# Mutating a minibinder against an archaeal PRC-barrel domain

The surface covered by the binder combined nonpolar side chains from the target's strands and helices with loops whose exposed backbone offered hydrogen bonds. The target was a PRC-barrel domain-containing protein from Candidatus Woesearchaeota, possibly a single domain of it, and the binder was an 86-residue helical miniprotein.

Target sequence: MKNISETYDMKVFTDQGAYFGDVNEAMVTATKVTGWRIKATRGSYLTRVIQNAKGVIVPHQLVQSIGDIMIINKAAVPSTREDDGQEQVDMTEHPSED

Starting binder: SKLKRLFLKLAPRLRKEAIRIIKNNSRSVIKRKLKRLLRKYEKIVEKELSDPEDREMFKEFLKSEIQFLYFMFAGGGDDDDYLDLN

Folding the sequences together gives this model.
Amino acid sequence: MKNISETYDMKVFTDQGAYFGDVNEAMVTATKVTGWRIKATRGSYLTRVIQNAKGVIVPHQLVQSIGDIMIINKAAVPSTREDDGQEQVDMTEHPSED
Amino acid sequence: SKLKRLFLKLAPRLRKEAIRIIKNNSRSVIKRKLKRLLRKYEKIVEKELSDPEDREMFKEFLKSEIQFLYFMFAGGGDDDDYLDLN
Repeated sequence: MKNISETYDMKVFTDQGAYFGDVNEAMVTATKVTGWRIKATRGSYLTRVIQNAKGVIVPHQLVQSIGDIMIINKAAVPSTREDDGQEQVDMTEHPSED
Repeated sequence: SKLKRLFLKLAPRLRKEAIRIIKNNSRSVIKRKLKRLLRKYEKIVEKELSDPEDREMFKEFLKSEIQFLYFMFAGGGDDDDYLDLN
């Protein structure tokens, strides 16, 4: 269990091991944490993609674990410029059972 | 969870539609069409989710995705380029 203050500046990685960015803030309601704003940091994926933008919001449901680092589902990652115009052909042959 | 499945289903569709809008239209038309796209997906969220907190979070996510894609593909380093999706 972590205090929210312990998550500030926590490094965020995808479940494939890619460094995504650092936690900037938690988004909360009266009853729960609903999401996370992740900021661009040197060496992170977001820095390569978001040169002048804020960060991105990751829904809490796509956070897989919070420990010394935060692990997020790669589906929370927006497309890069290298993927411009390219659509992934995943999920069409093996529909999710969950 | 249902929220996770809905996110996994809708995010690729939203992203594809937003990129298509941004690449195929003038800047003034882009803003109007992206607002319309957001409203389309907000209606889907209202049909699929009943919890107001889940709806609000999903709508904020939709906004964040569209703003990110607008910045990436239309912004081109413009510091004042702000997309108001309200």

All structures and effects on binding were computed, so they are plausible estimates rather than measurements. At the start, binder helices 1 and 3 formed the interface, with F7, M57, F61 and F68 resting against the target and S64 hydrogen bonding to the backbone of target I57. Each round mutated the best design so far, called the parent. Residues belong to the binder unless marked as the target's.

## Round 1: F71->M + G77->I

This pair was computed to be neutral and was not kept. F71, on helix 3, had rested against target N52 and A53, whereas methionine only grazed target N52. Loop position 77 had no lasting target contact with either residue.

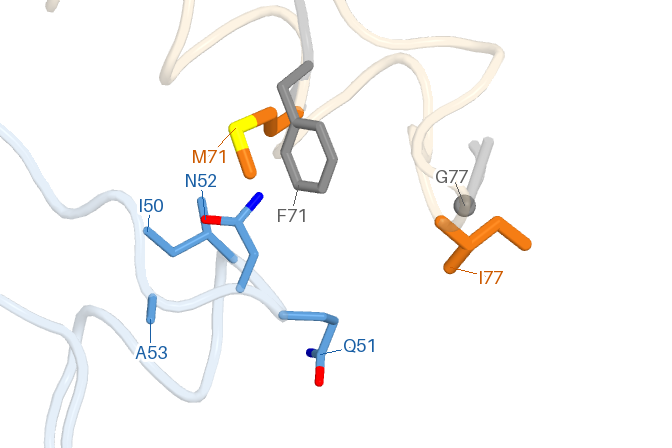
F71->M + G77->I near target I50, Q51, N52 and A53, with old side chains gray, new ones orange and target residues blue. Dashes in these pictures mark polar contacts in a single prediction; a bond that most other predictions lack is treated as absent in the text.

## Round 2: L3->N + K23->I

The prediction was essentially unchanged, so the parent stayed. On helix 1, asparagine kept little of leucine's contact with target Q61, and position 23 remained outside the interface. The pose shifted: K4 left target L62, while D54 bonded to target Q61 and M57 reached target M27, perhaps offsetting the losses.

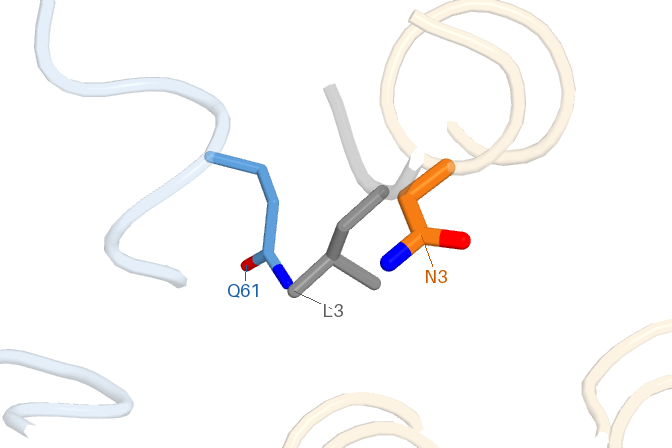
L3->N beside target Q61.

## Round 3: F71->Q

F71->Q was computed to be favorable and entered the parent. Glutamine exchanged the ring's packing for contact with target I50 and a hydrogen bond to the backbone of target N52. Elsewhere, L8 reached target L62 and M72 reached target T80. Since methionine had made no difference here, the amide's ability to bond with exposed loop backbone was a likely explanation.

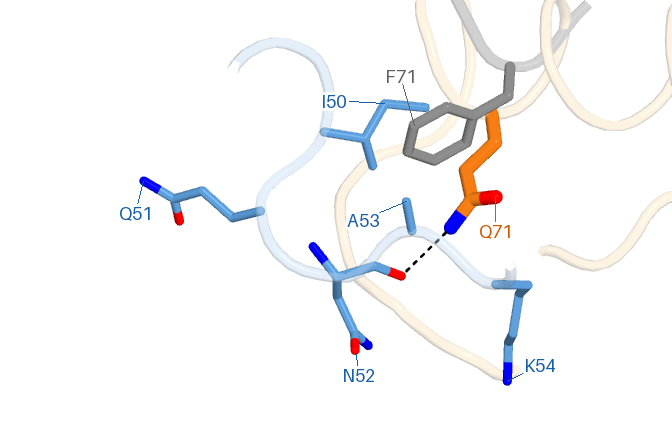
F71->Q beside the target stretch from I50 to K54.

## Round 4: K4->G + D51->T

Together these were computed to be unfavorable and were discarded. In the parent, K4 lay against target L62 and loop residue D51 formed a salt bridge with target K32. The variant could not be placed reliably. Loss of the charge pair, or a glycine loosening helix 1, may have been responsible.

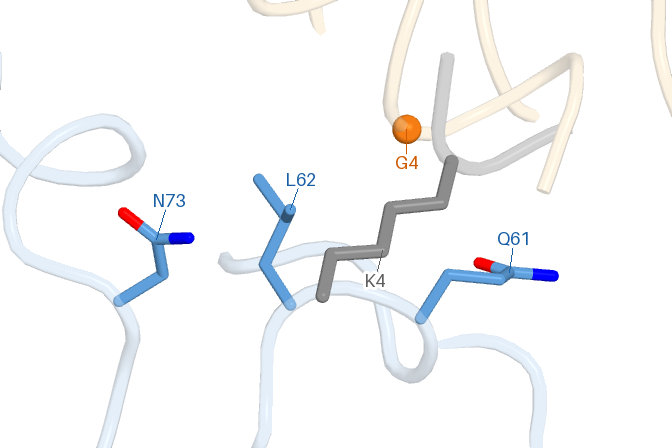
K4->G near target Q61, L62 and N73.

## Round 5: E65->Y

The computed effect of E65->Y was negligible, and the parent was retained. Glutamate on helix 3 had only brushed target A76 and P78. Tyrosine met target L62 and bonded to the backbone of target A75, but in a different binder pose, so these contacts were not simply additions to the old interface.

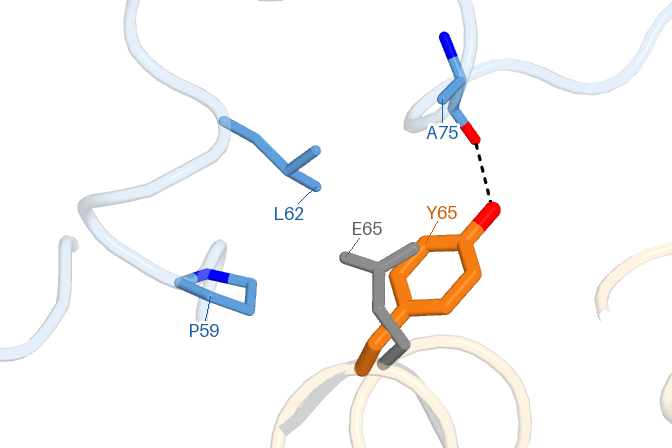
E65->Y near target P59, L62 and A75, with the old binder laid onto the new pose.

## Round 6: E48->D

E48->D made no appreciable difference to the prediction and was dropped. Neither acid engaged the target from helix 2. A salt bridge appeared between R5 and target D98 without evident benefit.

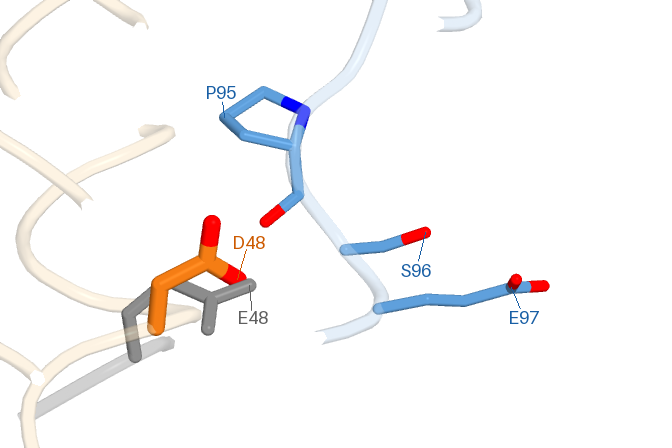
E48->D with target P95, S96 and E97.

## Round 7: K47->H + M57->Q

The computed outcome was unfavorable, leaving the parent in place. K47 had no stable target contact, but M57 had lain against target T34 and P59. A polar amide may have suited that patch less well than methionine, although the variant gave no dependable pose to inspect.

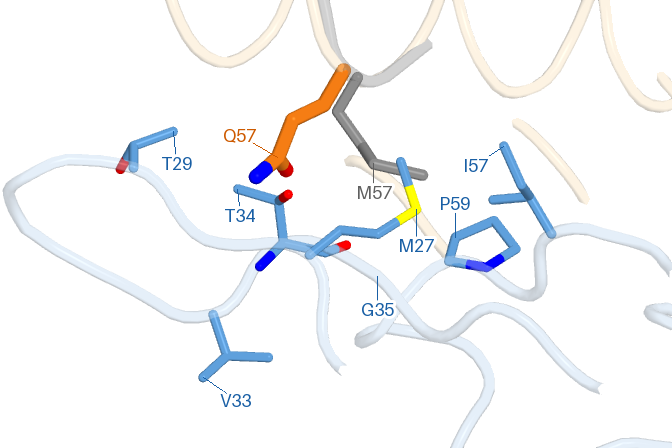
M57->Q near target M27, T34, G35 and P59, with the variant laid onto the parent's pose.

## Round 8: K47->D + E48->N

These mutations were computed to be neutral and were set aside. Both helix 2 positions stayed off the interface, which probably explained their tolerance of altered charge. Elsewhere, E65 gained contact with target P78 while L8 lost target L62.

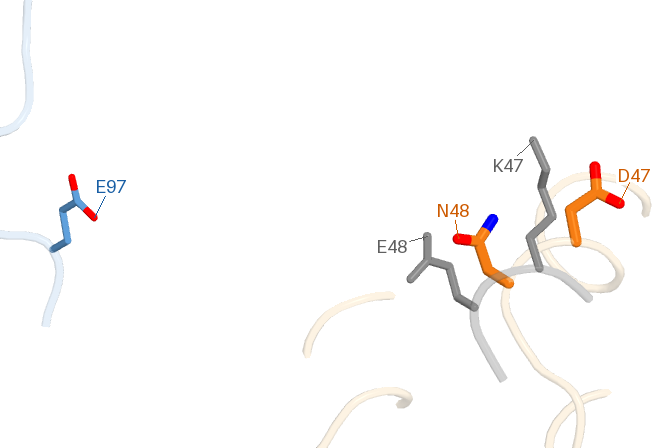
K47->D + E48->N with target E97.

## Round 9: M57->H + F73->I

This combination was computed to be strongly unfavorable and was rejected. It altered two helix 3 contacts, M57 with target T34 and P59, and F73 with target T80. No reliable pose emerged. Histidine may have fitted poorly where flexible methionine had lain, but losing the phenyl ring could also have mattered.

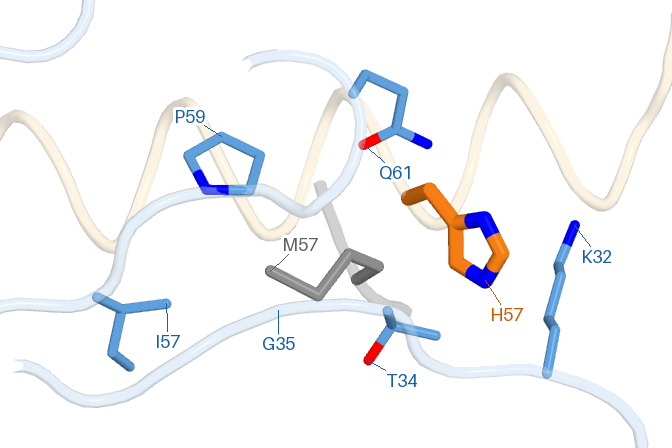
M57->H near target T34, G35, I57 and P59.

## Round 10: F7->Y + E65->Y

The two tyrosines were computed to be favorable, and both were carried forward. Y7 kept the phenylalanine's contacts with target P59, Q61 and L62. Y65 settled against target P78, a typical pairing of an aromatic ring with proline.

In the shifted pose, L69 and M72 also reached target P78, M57 traded target P59 for target M27, and R15 lost its bond to the backbone of target A75. E65->Y alone had been neutral, suggesting that the gain needed Y7, by itself or together with Y65.

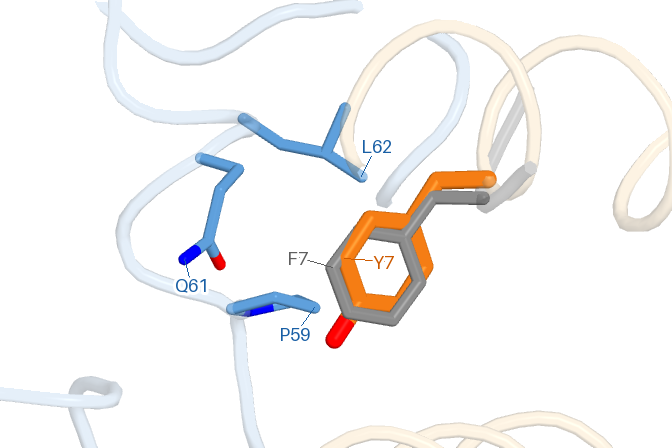
F7->Y against target P59, Q61 and L62.

## Round 11: S64->V + Q71->L

The prediction for this pair was strongly unfavorable, and neither was kept. Valine touched target P59 and A76 but lacked the hydroxyl to preserve serine's bond to the backbone of target I57. Leucine kept position 71 against target I50 and added target V56. The pose moved, separating Y7 from target P59 and both L3 and Y7 from target Q61. New packing apparently could not replace the polar groups.

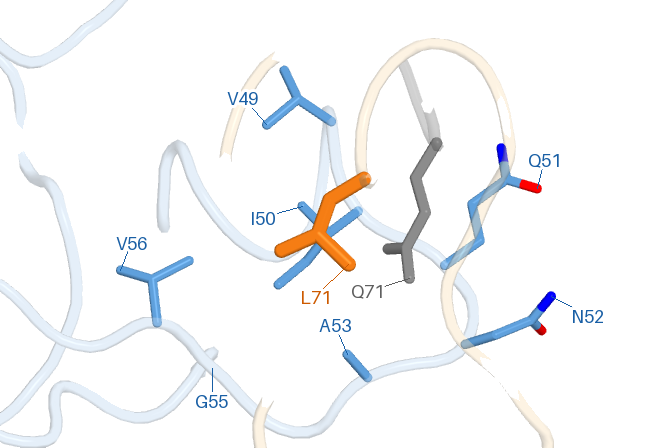
Q71->L near target I50, N52 and V56.

## Round 12: K4->A + Y7->T

These smaller side chains were computed to be unfavorable, so the parent stood. K4 had only skimmed the target, and alanine made no lasting contact. Y7 had covered target P59, Q61 and L62, whereas threonine scarcely reached the last of these. The binder adopted a different pose, possibly because helix 1 had lost its aromatic anchor.

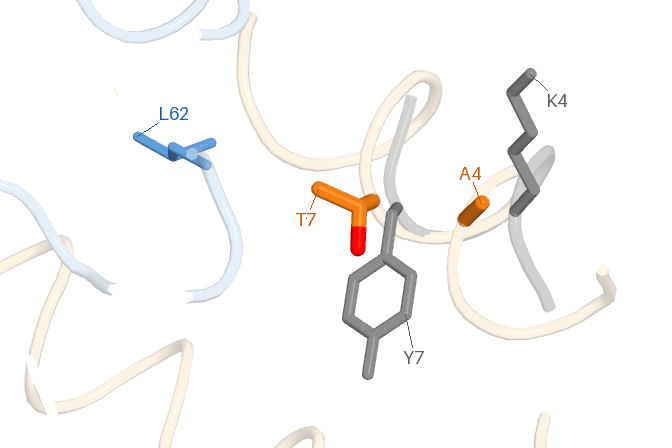
K4->A + Y7->T near target L62, with the old binder laid onto the new pose.

## Round 13: A11->N + F61->L

A large unfavorable effect was computed, and the pair was discarded. A11 had lightly touched target A75, and F61 had spanned target P59 and A76. The variant's placement was uncertain, so crowding by asparagine and loss of the ring both remained possible causes.

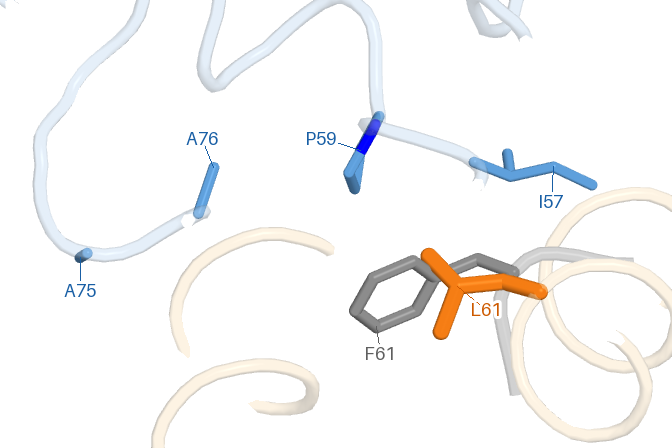
F61->L near target I57, P59, A75 and A76.

## Round 14: F68->L

F68->L was computed to be strongly favorable and joined the parent. From helix 3, phenylalanine had contacted target Y45, L46, V49, I50, V56 and P78, while leucine retained target L46, V56 and P78. The contacts alone did not explain the gain. A smaller, still nonpolar side chain may have fitted this hydrophobic patch with less strain.

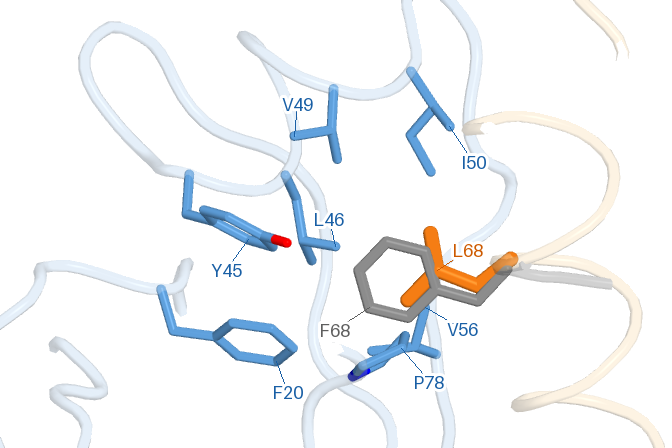
F68->L among target Y45, L46, V49, I50, V56 and P78.

## Round 15: M57->N

Asparagine at 57 was computed to be unfavorable, and methionine stayed. M57 had covered target M27, T34 and G35, but asparagine reached only target T34. L8 also lost target L62, and F61 lost target A76. This single mutation suggested a need for a long nonpolar side chain, consistent with rounds 7 and 9.

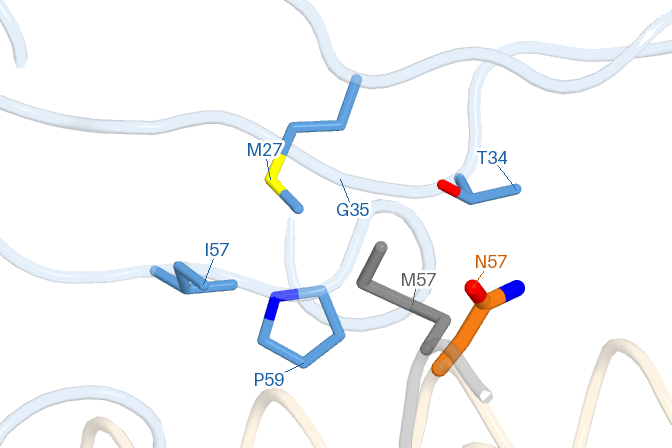
M57->N beside target M27, T34 and G35.

## Round 16: R15->N + E60->M

The computed result was favorable, and both mutations were adopted. N15 preserved arginine's hydrogen bond to the backbone of target S79, though not its contacts with target P78 and R81. Where glutamate had hardly reached target I57, M60 lay against target M27 and I57, a plausible nonpolar match. The pose shifted and I19 met target T80. Neither mutation was tried alone, so the credit could not be divided.

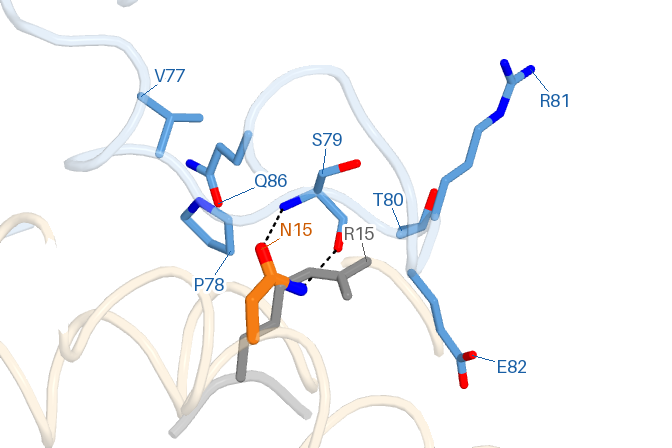
R15->N near target P78, S79, T80 and R81.

## Round 17: P12->D + F61->Y

This pair was computed to be unfavorable and was not retained. P12 had rested on target Q86, whereas aspartate only grazed target E87, a like charge. Y61 kept target I57 and P59, exchanged target A76 for target L62, and bonded to the backbone of target A75. D51 also gained a salt bridge with target K32. Lost packing or the cost of burying a hydroxyl may have outweighed these additions.

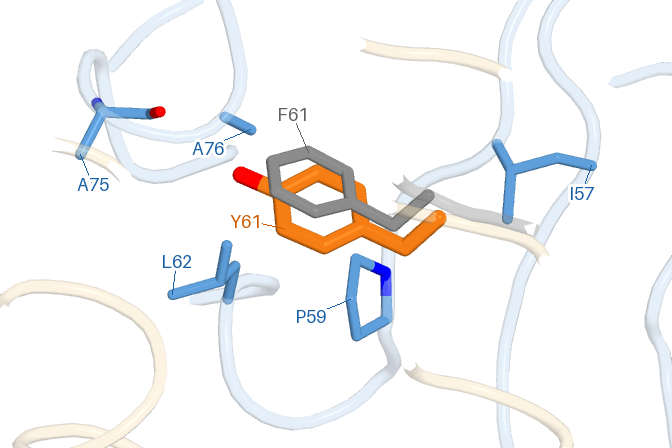
F61->Y among target I57, P59, L62, A75 and A76.

## Round 18: F61->L + Y65->F

These mutations were computed to be strongly unfavorable, and the parent was kept. Position 61 lost target I57 and A76 while gaining target L62, and position 65 held target P78 but lost target A76. As the pose shifted, Y7 moved from target P59 and Q61 to target A75, and L8 left target L62. Both variants containing F61->L had fared very poorly, which implicated the ring without isolating it.

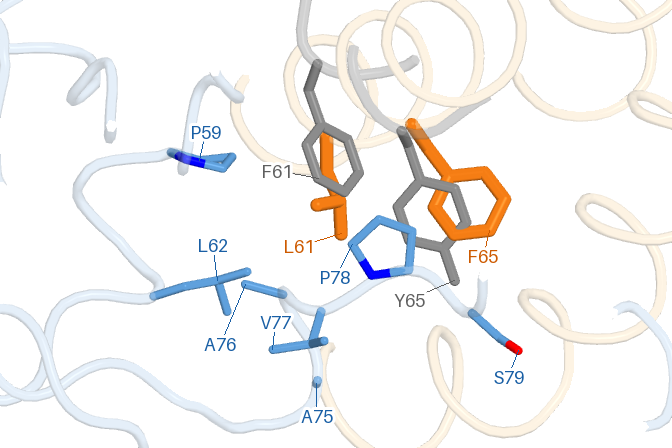
F61->L + Y65->F near target P59, L62, A76 and P78.

## The final design

The best design came from round 16 and carried F7->Y + R15->N + E60->M + E65->Y + F68->L + F71->Q. It was computed to be far more favorable than the start, with a confidently predicted interface.

Final binder: SKLKRLYLKLAPRLNKEAIRIIKNNSRSVIKRKLKRLLRKYEKIVEKELSDPEDREMFKMFLKSYIQLLYQMFAGGGDDDDYLDLN

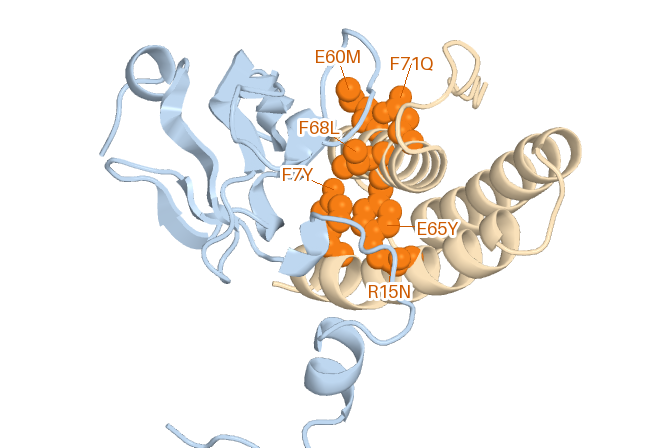
The final complex, with the target pale blue, the binder pale orange and side chains that differ from the start as orange spheres.

## What the target wanted from a binder

The predictions favored a largely nonpolar face on helix 3: flexible methionines at 57 and 60 around target M27, phenylalanine at 61 over target I57, P59 and A76, and Y65, L69 and M72 around target P78. The clearest single preferences were leucine over phenylalanine at 68, against target L46 and V56, and glutamine at 71, beside the loop backbone at target Q51 and N52.

With support only from paired mutations, they also favored tyrosine at 7 over target P59, Q61 and L62, serine at 64 bonding to the backbone of target I57, and asparagine at 15 bonding to that of target S79.

Changing charges at 47 and 48 offered no predicted gain. The predictions argued against polar residues at 57 and, less directly, against replacing F61, shrinking position 7, or making 64 and 71 both nonpolar.